Engineer: The target is a DUF721 domain-containing protein from Aureispira, possibly a single domain of it: MGFDIERENKKLRYRRTNDAPVGSVILRMLKAYGIEDKYFEARAKQLWHETMGPTISGYTQNIYVKNRKLYITISSASLRQEISYSKEKIRTFINEGIGQDFIKAVMIW

The starting antibody Fv, numbered sequentially along its heavy chain (HC) and light chain (LC), is: VH: EVQLVESGGGLVKPGGSLKLSCAASGFTSSNYLMSWVRQSPEKRLEWVAEVNQLISSKYYPDTLTGRFTISRDNAKNTLYLEMTSLRSEDTAMYYCASERYSAEYWGQGTLVTVSA VL: DIVMTQSPSSLAVSVGEKVTMSCRSSQSLLSSDLNNYGVAWFQQKPGQSPKMLIYWASTRASGVPDRFTGSGSGTDFTLTISSVQAEDLAVYYCKQFFFPSTFGGGTKLEIK

In silico complex, binder last:
Amino acid sequence: MGFDIERENKKLRYRRTNDAPVGSVILRMLKAYGIEDKYFEARAKQLWHETMGPTISGYTQNIYVKNRKLYITISSASLRQEISYSKEKIRTFINEGIGQDFIKAVMIW
Amino acid sequence: EVQLVESGGGLVKPGGSLKLSCAASGFTSSNYLMSWVRQSPEKRLEWVAEVNQLISSKYYPDTLTGRFTISRDNAKNTLYLEMTSLRSEDTAMYYCASERYSAEYWGQGTLVTVSA
Amino acid sequence: DIVMTQSPSSLAVSVGEKVTMSCRSSQSLLSSDLNNYGVAWFQQKPGQSPKMLIYWASTRASGVPDRFTGSGSGTDFTLTISSVQAEDLAVYYCKQFFFPSTFGGGTKLEIK
């Protein structure tokens, strides 16, 4: 059935807590299997819900990554508008949390 | 060793104003989300204000909108709650909280009493 | 606003007994993106500020003993203490994460 993204996420979290950088070997492997987007999608989703607070988390319908763009769908029109003014801050915050400059743009729908 | 220390509570007459402070220290990472929660004499807990500094947003329950203002001074690492048009039902212990995972850290509280 | 209803309002048990208390919401607390529920449990011991025990329905906060277990789904949530200790004397509150965040009325746990 292929690559187990949840198991690989656990491995990367472990290595990070042991003060070892996530190695280029792991990143090359993610690219070679064509799962880089899914891996960073899982990391971004966790970061979003852990840090943006219950209001934003509660109105979040979906988060996904495609072609290094982070897509976030928000059910409240007014909240969606407020968040849209902060796309670059969100991009920087997510990239800092995942440990590399992977996300190139944030799209709020 | 995260610490949140509230101050500025006291006795005030109805219609009056008060500004609470919360000094925050010991955070090792960015903490963008902070809030105020109050506890009435009947021990009921009520969320009263939230600020998200990442997106520069502030939220209040509808019943408190216009009377309460949350703000944060990042240079002083201090959270504020400005309260106006105070009523007897605003009498409560006011807690400052970090909103990572729904108020993970709480201060000790500062008492506000609104009485004629 | 989402109403959180806790029951019972109080109970008294002996050390070592199992305690179960419930929290019901007026609408589903499902976070569709996470397939998880936006509810937390707090403990407030006499003279202290509240302390978070459980978040996302079942995730234990750091340092919380494993005798505390959160469970439930949809609108019905439960906090269970598998073997009550004397230091568990407190009022227990649930809180939901949607805007505006609201708390239940509390369950007072007394130790006989």
């Amino acid at each position: 059935m292929g690559f187990d993204i949840e198991r690989e996420n656990k491995k990367l979290r472990y290595r990070r807590t042991n003060d070892a950088p996530v190695g280029s070997v792991i990143l090359r492997m993610l690219k070679a299997y064509g799962i880089e987007d899914k891996y960073f999608e899982a990391r971004a989703k966790q970061l979003w819900h852990e840090t943006m607070g219950p209001t934003i988390s509660g109105y979040t319908q979906n988060i996904y990554v495609k072609n290094r763009k982070l897509y976030i769908t928000i059910s409240s029109a007014s909240l969606r508008q407020e968040i849209s003014y902060s796309k670059e801050k969100i991009r920087t915050f997510i990239n800092e949390g995942i440990g590399q400059d992977f996300i190139k743009a944030v799209m709020i729908w | 060793e995260v610490q949140l220390v509230e101050s500025g509570g006291g006795l005030v007459k109805p219609g009056g104003s008060l500004k609470l402070s919360c000094a925050a220290s010991g955070f090792t990472s960015s903490n963008y989300l902070m809030s105020w929660v109050r506890q009435s004499p009947e021990k009921r807990l009520e969320w009263v204000a939230e600020v998200n500094q990442l997106i520069s947003s502030k939220y209040y329950p509808d019943t408190l909108t216009g009377r309460f203002t949350i703000s944060r001074d990042n240079a002083k690492n201090t959270l504020y709650l400005e309260m106006t048009s105070l009523r007897s039902e605003d009498t409560a212990m006011y807690y400052c909280a970090s909103e990572r995972y729904s108020a993970e850290y709480w201060g000790q509280g500062t008492l506000v009493t609104v009485s004629a | 606003d989402i109403v959180m209803t806790q029951s019972p309002s109080s109970l008294a048990v002996s050390v070592g007994e199992k305690v179960t208390m419930s929290c019901r919401s007026s609408q589903s607390l499902l976070s569709s993106d996470l397939n998880n529920y936006g509810v937390a449990w707090f403990q407030q011991k006499p003279g202290q500020s509240p302390k978070m025990l459980i978040y996302w329905a079942s995730t234990r906060a750091s340092g919380v003993p494993d005798r505390f277990t959160g469970s439930g789904s949809g609108t019905d949530f439960t906090l269970t203490i598998s073997s009550v200790q004397a230091e568990d004397l407190a009022v227990y509150y649930c809180k939901q994460f949607f805007f505006p965040s609201t708390f239940g009325g509390g369950t007072k746990l007394e130790i006989k």

Analyst: All structures here are modelled, and every effect on binding is computed from them rather than measured.

Engineer: The first step combines Y to D at HC position 59, Y to F at HC 101, S to Y at LC 32 and L to F at LC 34. Does the antibody bind more or less avidly?

Analyst: Far less avidly, the prediction says. Originally, HC Y59 rests on target T55 and hydrogen-bonds to target E82, HC Y101 meets target E50, and LC L34 lies against target K45 and H49. The mutant has no reliable pose, so no single mutation can be blamed.

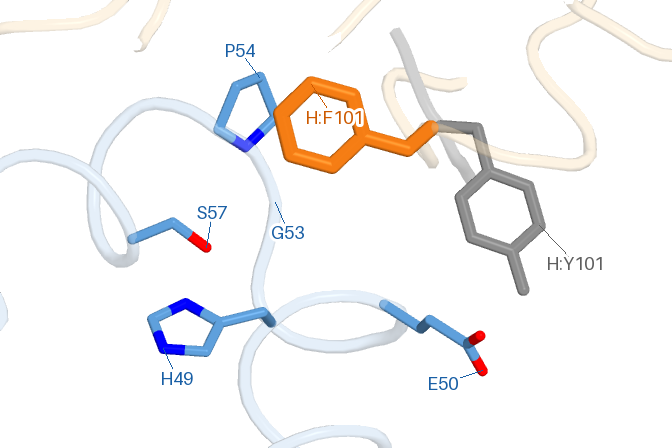
Y to F at HC 101 near target E50 and P54, with the old side chain gray, the new one orange and target residues blue. Dashes in these pictures mark polar contacts in a single prediction; a bond that most other predictions lack is treated as absent in the text.

Engineer: Is binding worse or better with L to Y at HC position 33?

Analyst: Neither; it is predicted to be unchanged. In CDR-H1, the larger ring keeps the contact with target G53 and also reaches P54, without evident benefit. The starting design remains the parent.

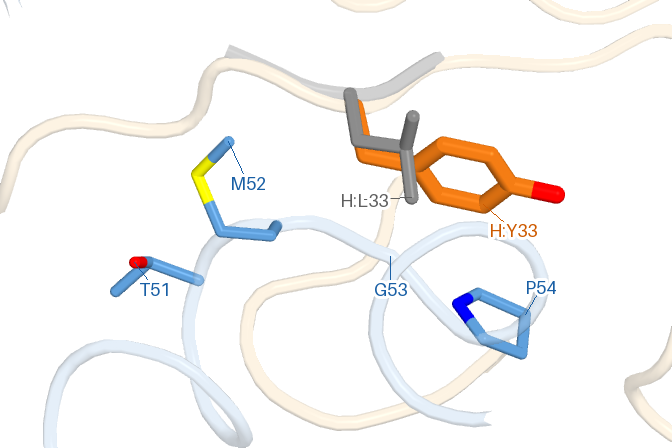
L to Y at HC 33 beside target G53 and P54.

Engineer: Does S to Q at LC position 31 reduce affinity?

Analyst: No, predicted affinity rises. In CDR-L1, serine only grazes target H49 and S57. Glutamine lies against H49 and hydrogen-bonds to the target backbone at S57 and T60, so its longer reach probably helps. This becomes the parent.

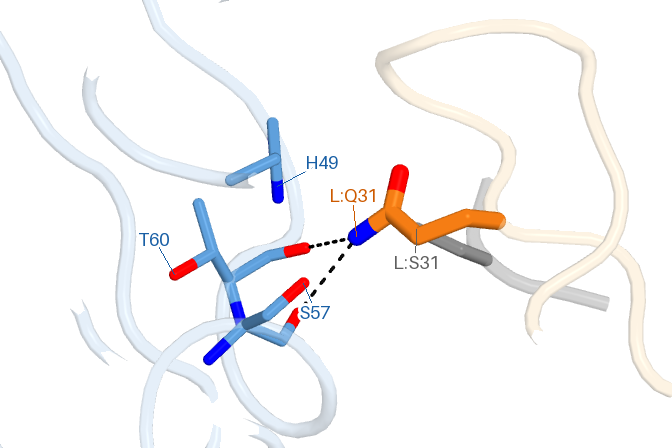
S to Q at LC 31 with target H49, S57 and T60.

Engineer: Does S to N at HC position 56 undermine what the parent does well?

Analyst: No, modelled binding keeps pace. Both residues sit at the fringe in CDR-H2, hardly reaching target E82. The serine stays.

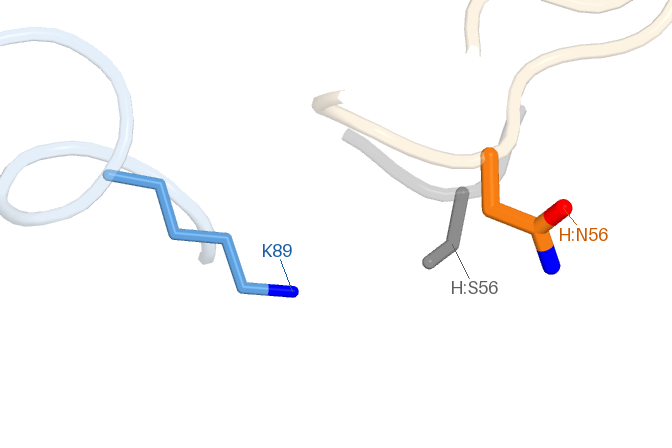
S to N at HC 56 near target K89.

Engineer: Does the antibody bind better with D to R at LC position 33?

Analyst: No, it is predicted to bind far worse. The aspartate forms a salt bridge with target K45 and hydrogen-bonds to target H49 and the I63 backbone. Arginine loses all this and just skims target Q61 and N62 as the pose shifts. A positive charge probably suits the K45 patch poorly.

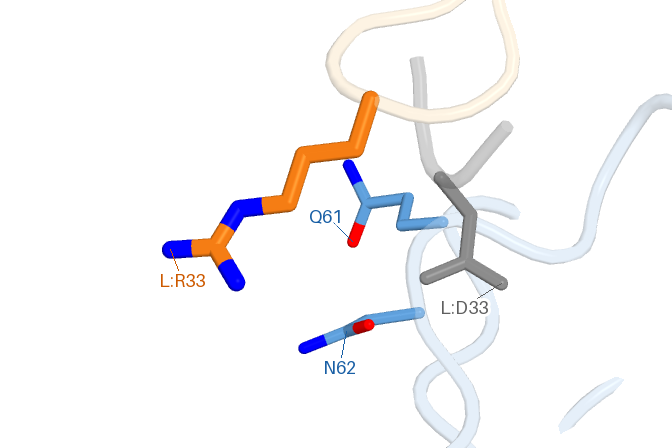
D to R at LC 33 near target Q61 and N62.

Engineer: Briefly, what is the expected effect of F to L at LC position 99?

Analyst: It is expected to enhance binding. In CDR-L3, phenylalanine contacts target T55. Leucine touches target T55, Y59 and L79, and its backbone hydrogen-bonds to that Y59. The pose shifts, trading contacts elsewhere, so the smaller hydrophobe may let the loop settle better. This is the new parent.

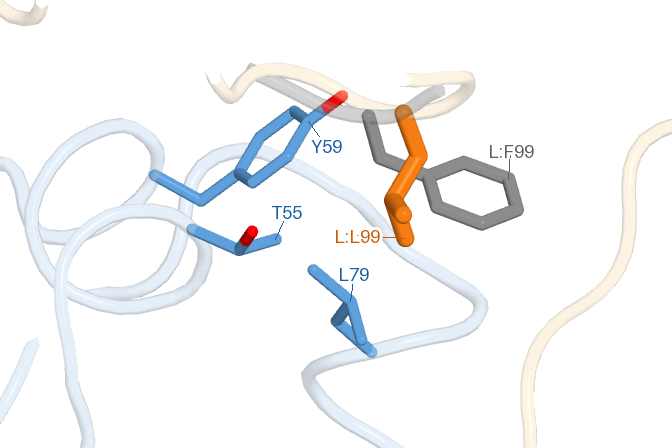
F to L at LC 99 among target T55, Y59 and L79.

Engineer: On this parent, does S to N at HC position 56 make binding more or less avid?

Analyst: Neither, according to the prediction. Serine now brushes target K89, while asparagine makes no lasting contact. It is not kept.

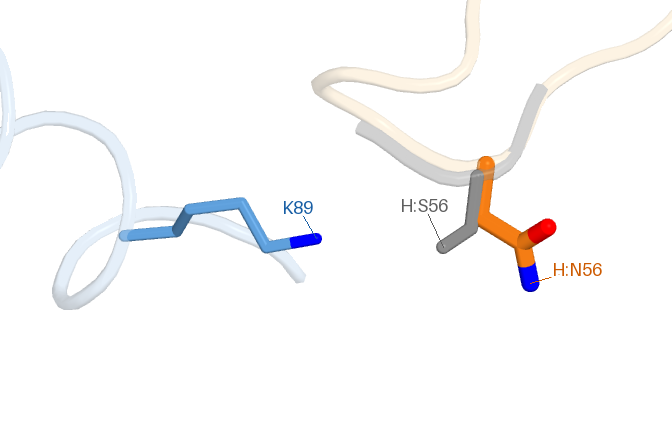
S to N at HC 56, shown with target K89.

Engineer: Is binding worse or better with E to D at HC position 50?

Analyst: Computed binding is unchanged. Either acid in CDR-H2 only grazes target T55, so shortening it seems to cost little. The parent stands.

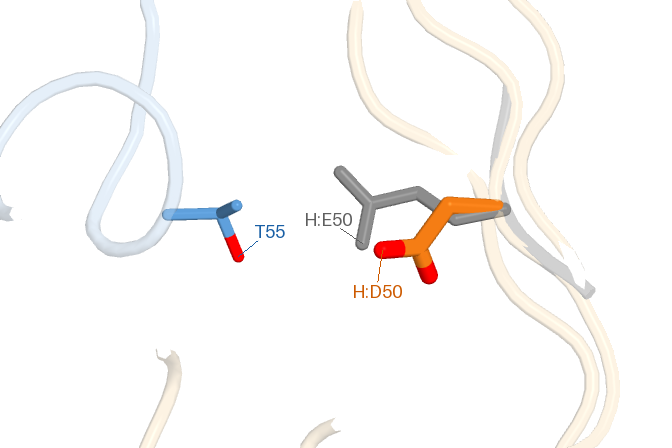
E to D at HC 50 near target T55.

Engineer: Does S to D at HC position 56 reduce affinity?

Analyst: No, predicted affinity holds steady. Aspartate turns a glancing contact with target K89 into a salt bridge, while HC Y32 loses target T51. A peripheral ion pair may barely repay the water it displaces. Serine stays again.

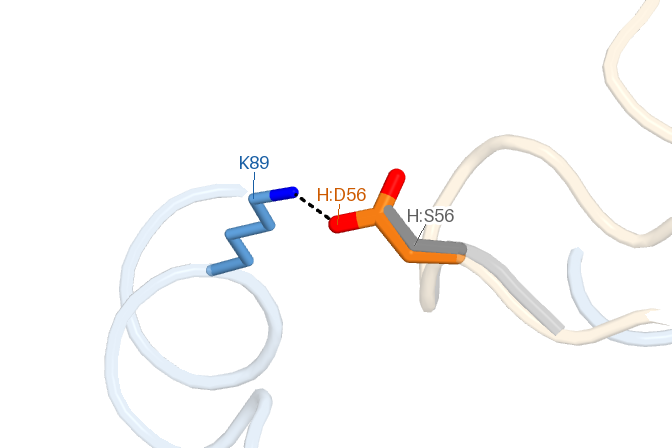
S to D at HC 56 beside target K89.

Engineer: Does Y to K at HC position 101 undermine the parent?

Analyst: Yes, modelled binding weakens. This CDR-H3 ring now covers target G53 and P54, whereas lysine scarcely reaches target E50. Losing a flat face against that surface is a plausible cost.

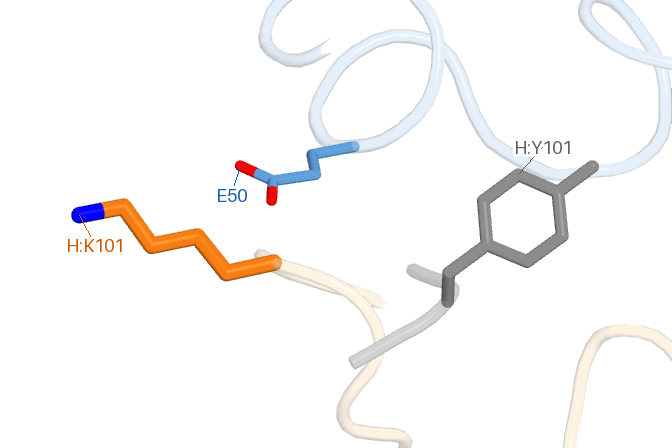
Y to K at HC 101 near target E50.

Engineer: Does the antibody bind better with Q to D at LC position 31?

Analyst: No, the prediction is worse. In this parent, glutamine hydrogen-bonds to the backbone of target P54 and lies along target S57 and G58. Aspartate keeps G58 and bonds to S57, but loses the P54 bond, perhaps because a carboxylate cannot donate one. LC D33 also loses its backbone bond to target T60.

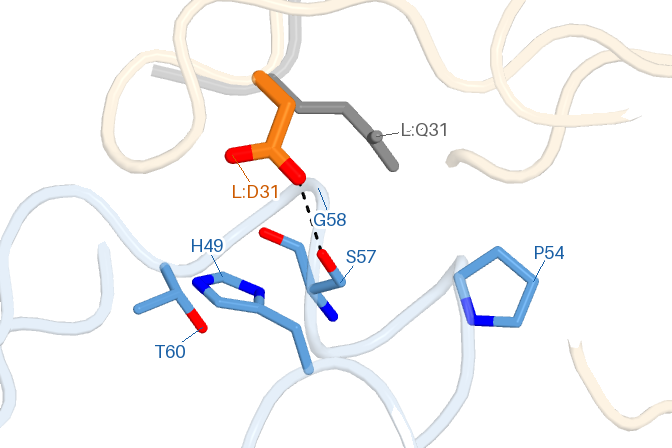
Q to D at LC 31 near target P54, S57 and G58.

Engineer: What is the expected effect of F to M at LC position 97?

Analyst: It is expected to diminish binding greatly. The CDR-L3 phenylalanine sits against target P54, with its backbone hydrogen-bonded to target T55. Methionine merely brushes target P54 and S57, and the pose shifts. A flexible chain probably cannot replace a ring against proline.

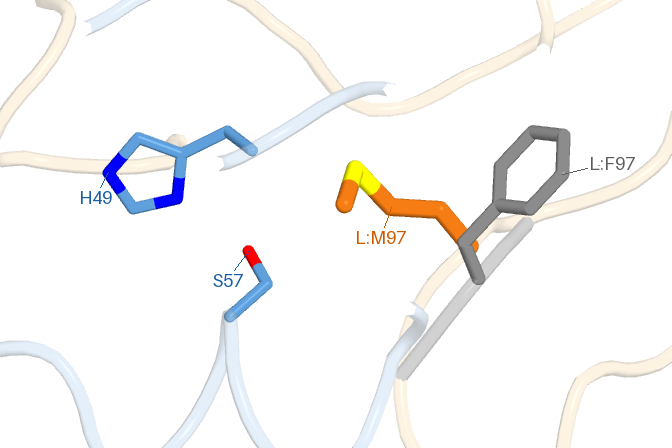
F to M at LC 97 near target H49 and S57.

Engineer: And after F to Y at LC position 97, is binding more or less avid?

Analyst: Neither; predicted binding is level. Tyrosine preserves both contacts, with target P54 and T55, which supports the idea that the ring matters. The parent keeps phenylalanine.

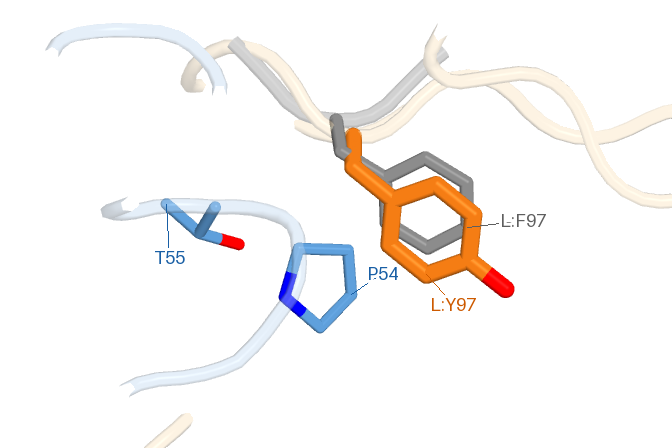
F to Y at LC 97 with target P54 and T55.

Engineer: Is binding worse or better with L to P at HC position 33, S to Y at HC 57, D to F at LC 33 and L to I at LC 99?

Analyst: It is predicted to be worse, and the pose shifts. LC F33 touches target T60, Q61 and S75 but gives up the K45 salt bridge. HC Y57 trades a hydrogen bond to target E82 for contact with L79, which LC I99 no longer reaches. HC P33 still meets target M52. The lost polar bonds are likely suspects, though the effects cannot be separated.

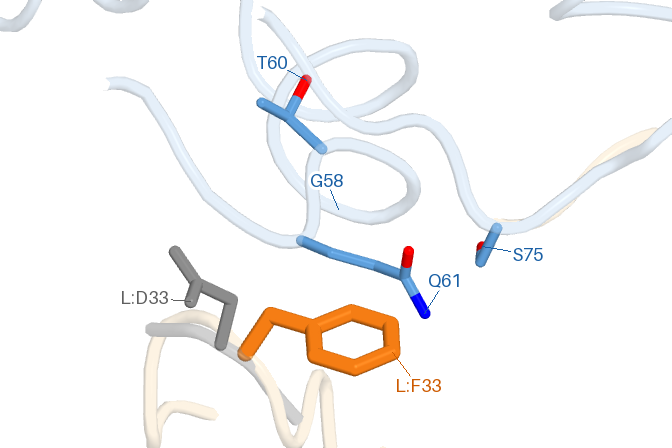
D to F at LC 33 near target T60, Q61 and S75.

Engineer: Is affinity reduced by combining L to P at HC position 33, L to I at HC 54, S to E at LC 32 and D to E at LC 33?

Analyst: No, predicted affinity increases. In CDR-H2, HC I54 keeps target M52 and F93 and adds T51. LC E32 adds a hydrogen bond to target Q61, and LC E33 retains the bonds to target K45, H49 and T60. HC P33 loosens its contact with target M52, while HC N52 and Q53 gain hydrogen bonds to the target backbone. The credit belongs to the group, and all four carry forward.

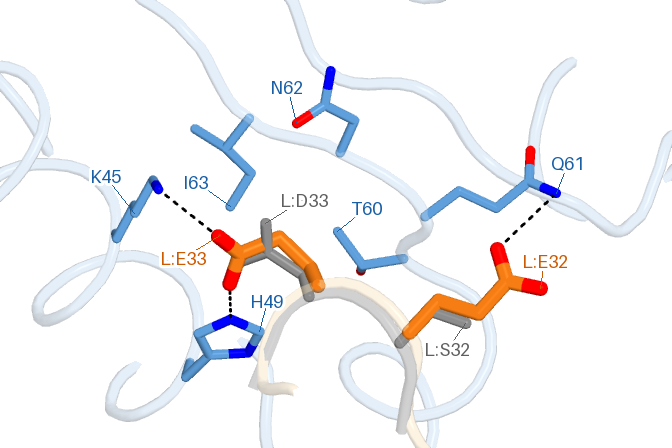
D to E at LC 33 and S to E at LC 32, with target K45, H49, T60 and Q61.

Engineer: Does I to T at HC position 54 undermine this parent?

Analyst: Yes, modelled binding falls sharply. Threonine keeps target M52 but loses T51 and F93, and HC Y59 loses its bond to target E82. The smaller, polar side chain probably underfills a greasy patch that leucine or isoleucine can cover.

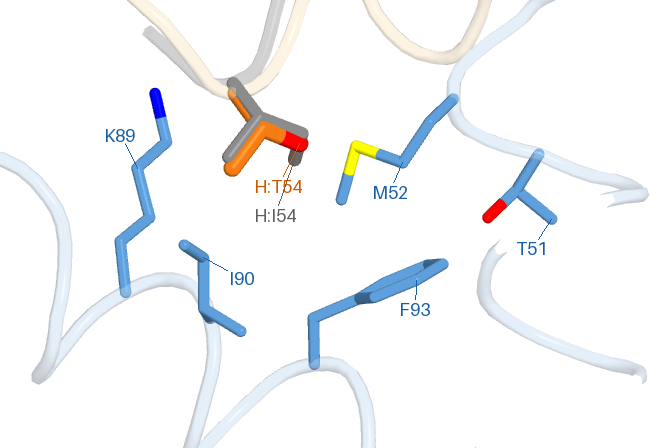
I to T at HC 54 among target T51, M52 and F93.

Engineer: Does the antibody bind better with S to G at HC position 56, Y to K at HC 101, Q to A at LC 31 and L to I at LC 34?

Analyst: No, predicted binding is about the same. HC G56 and K101 make no lasting contact, LC A31 keeps target G58 but loses the P54 bond, and LC I34 still touches target H49. Lysine alone was unfavorable earlier; here HC E99 and LC W56 move onto target P54 and may compensate. The parent is retained.

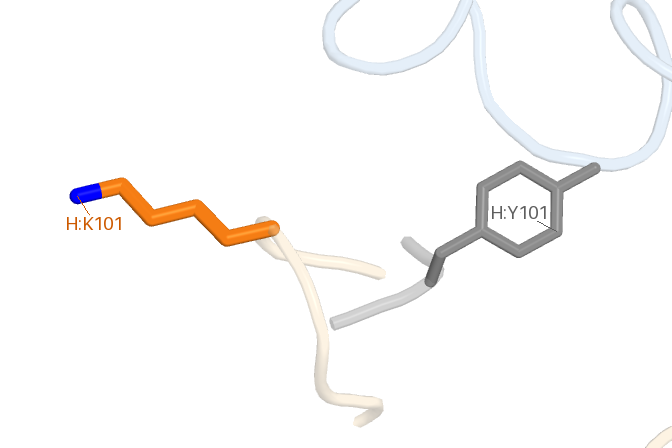
Y to K at HC 101, with no target residue near enough to draw.

Engineer: What is the expected effect of P to L at HC position 33, Y to D at HC 59, Y to R at HC 101 and L to W at LC 34?

Analyst: They are expected to diminish binding. HC D59 replaces a hydrogen bond to target E82 with a nearby like charge, and HC R101 leaves target G53, P54 and S57 for E50. HC L33 regains target M52, and LC W34 spreads from target H49 to K45 and Q46, but the pose shifts. Repulsion may contribute, though it is not isolated.

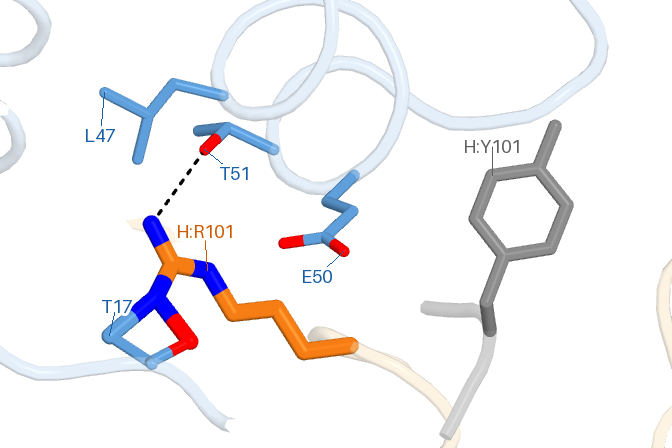
Y to R at HC 101 near target L47, E50 and T51.

Engineer: Which design comes out best overall?

Analyst: The current parent, predicted to bind far better than the start, with a confidently modelled interface. It carries HC P33 and I54, and LC Q31, E32, E33 and L99: VH: EVQLVESGGGLVKPGGSLKLSCAASGFTSSNYPMSWVRQSPEKRLEWVAEVNQIISSKYYPDTLTGRFTISRDNAKNTLYLEMTSLRSEDTAMYYCASERYSAEYWGQGTLVTVSA VL: DIVMTQSPSSLAVSVGEKVTMSCRSSQSLLQEELNNYGVAWFQQKPGQSPKMLIYWASTRASGVPDRFTGSGSGTDFTLTISSVQAEDLAVYYCKQFFLPSTFGGGTKLEIK

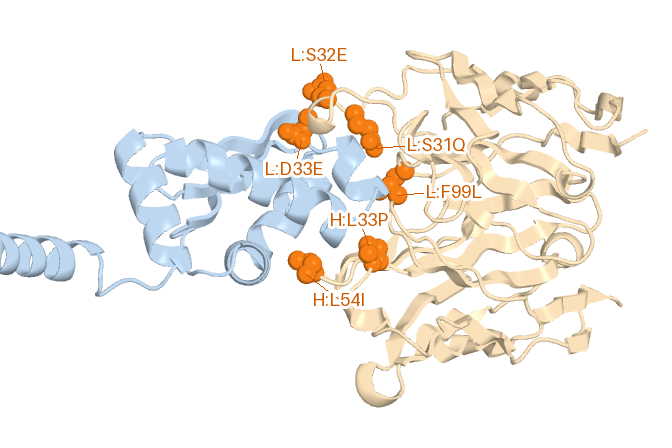
The final complex, with the target pale blue, the antibody pale orange and side chains that differ from the start as orange spheres.

Engineer: So what does this target want from a binder?

Analyst: The predictions favor an acid at LC 33 facing target K45 and H49, an aromatic ring at LC 97 against target P54, and a sizeable aliphatic residue at HC 54 over target M52 and F93. They favor leucine at LC 99, reaching target T55, Y59 and L79, and glutamine at LC 31, bonding to the target backbone. Tyrosine is preferred at HC 101 over target G53 and P54, although it and LC Q31 can be replaced together in one combination. Less certainly, they favor hydrogen-bond donors at HC 57 and 59 for target E82. The substitutions at HC 56 offer no predicted gain. They argue against a positive charge at LC 33, aspartate at LC 31, a small polar residue at HC 54, losing the ring at LC 97 and, tentatively, an acid at HC 59.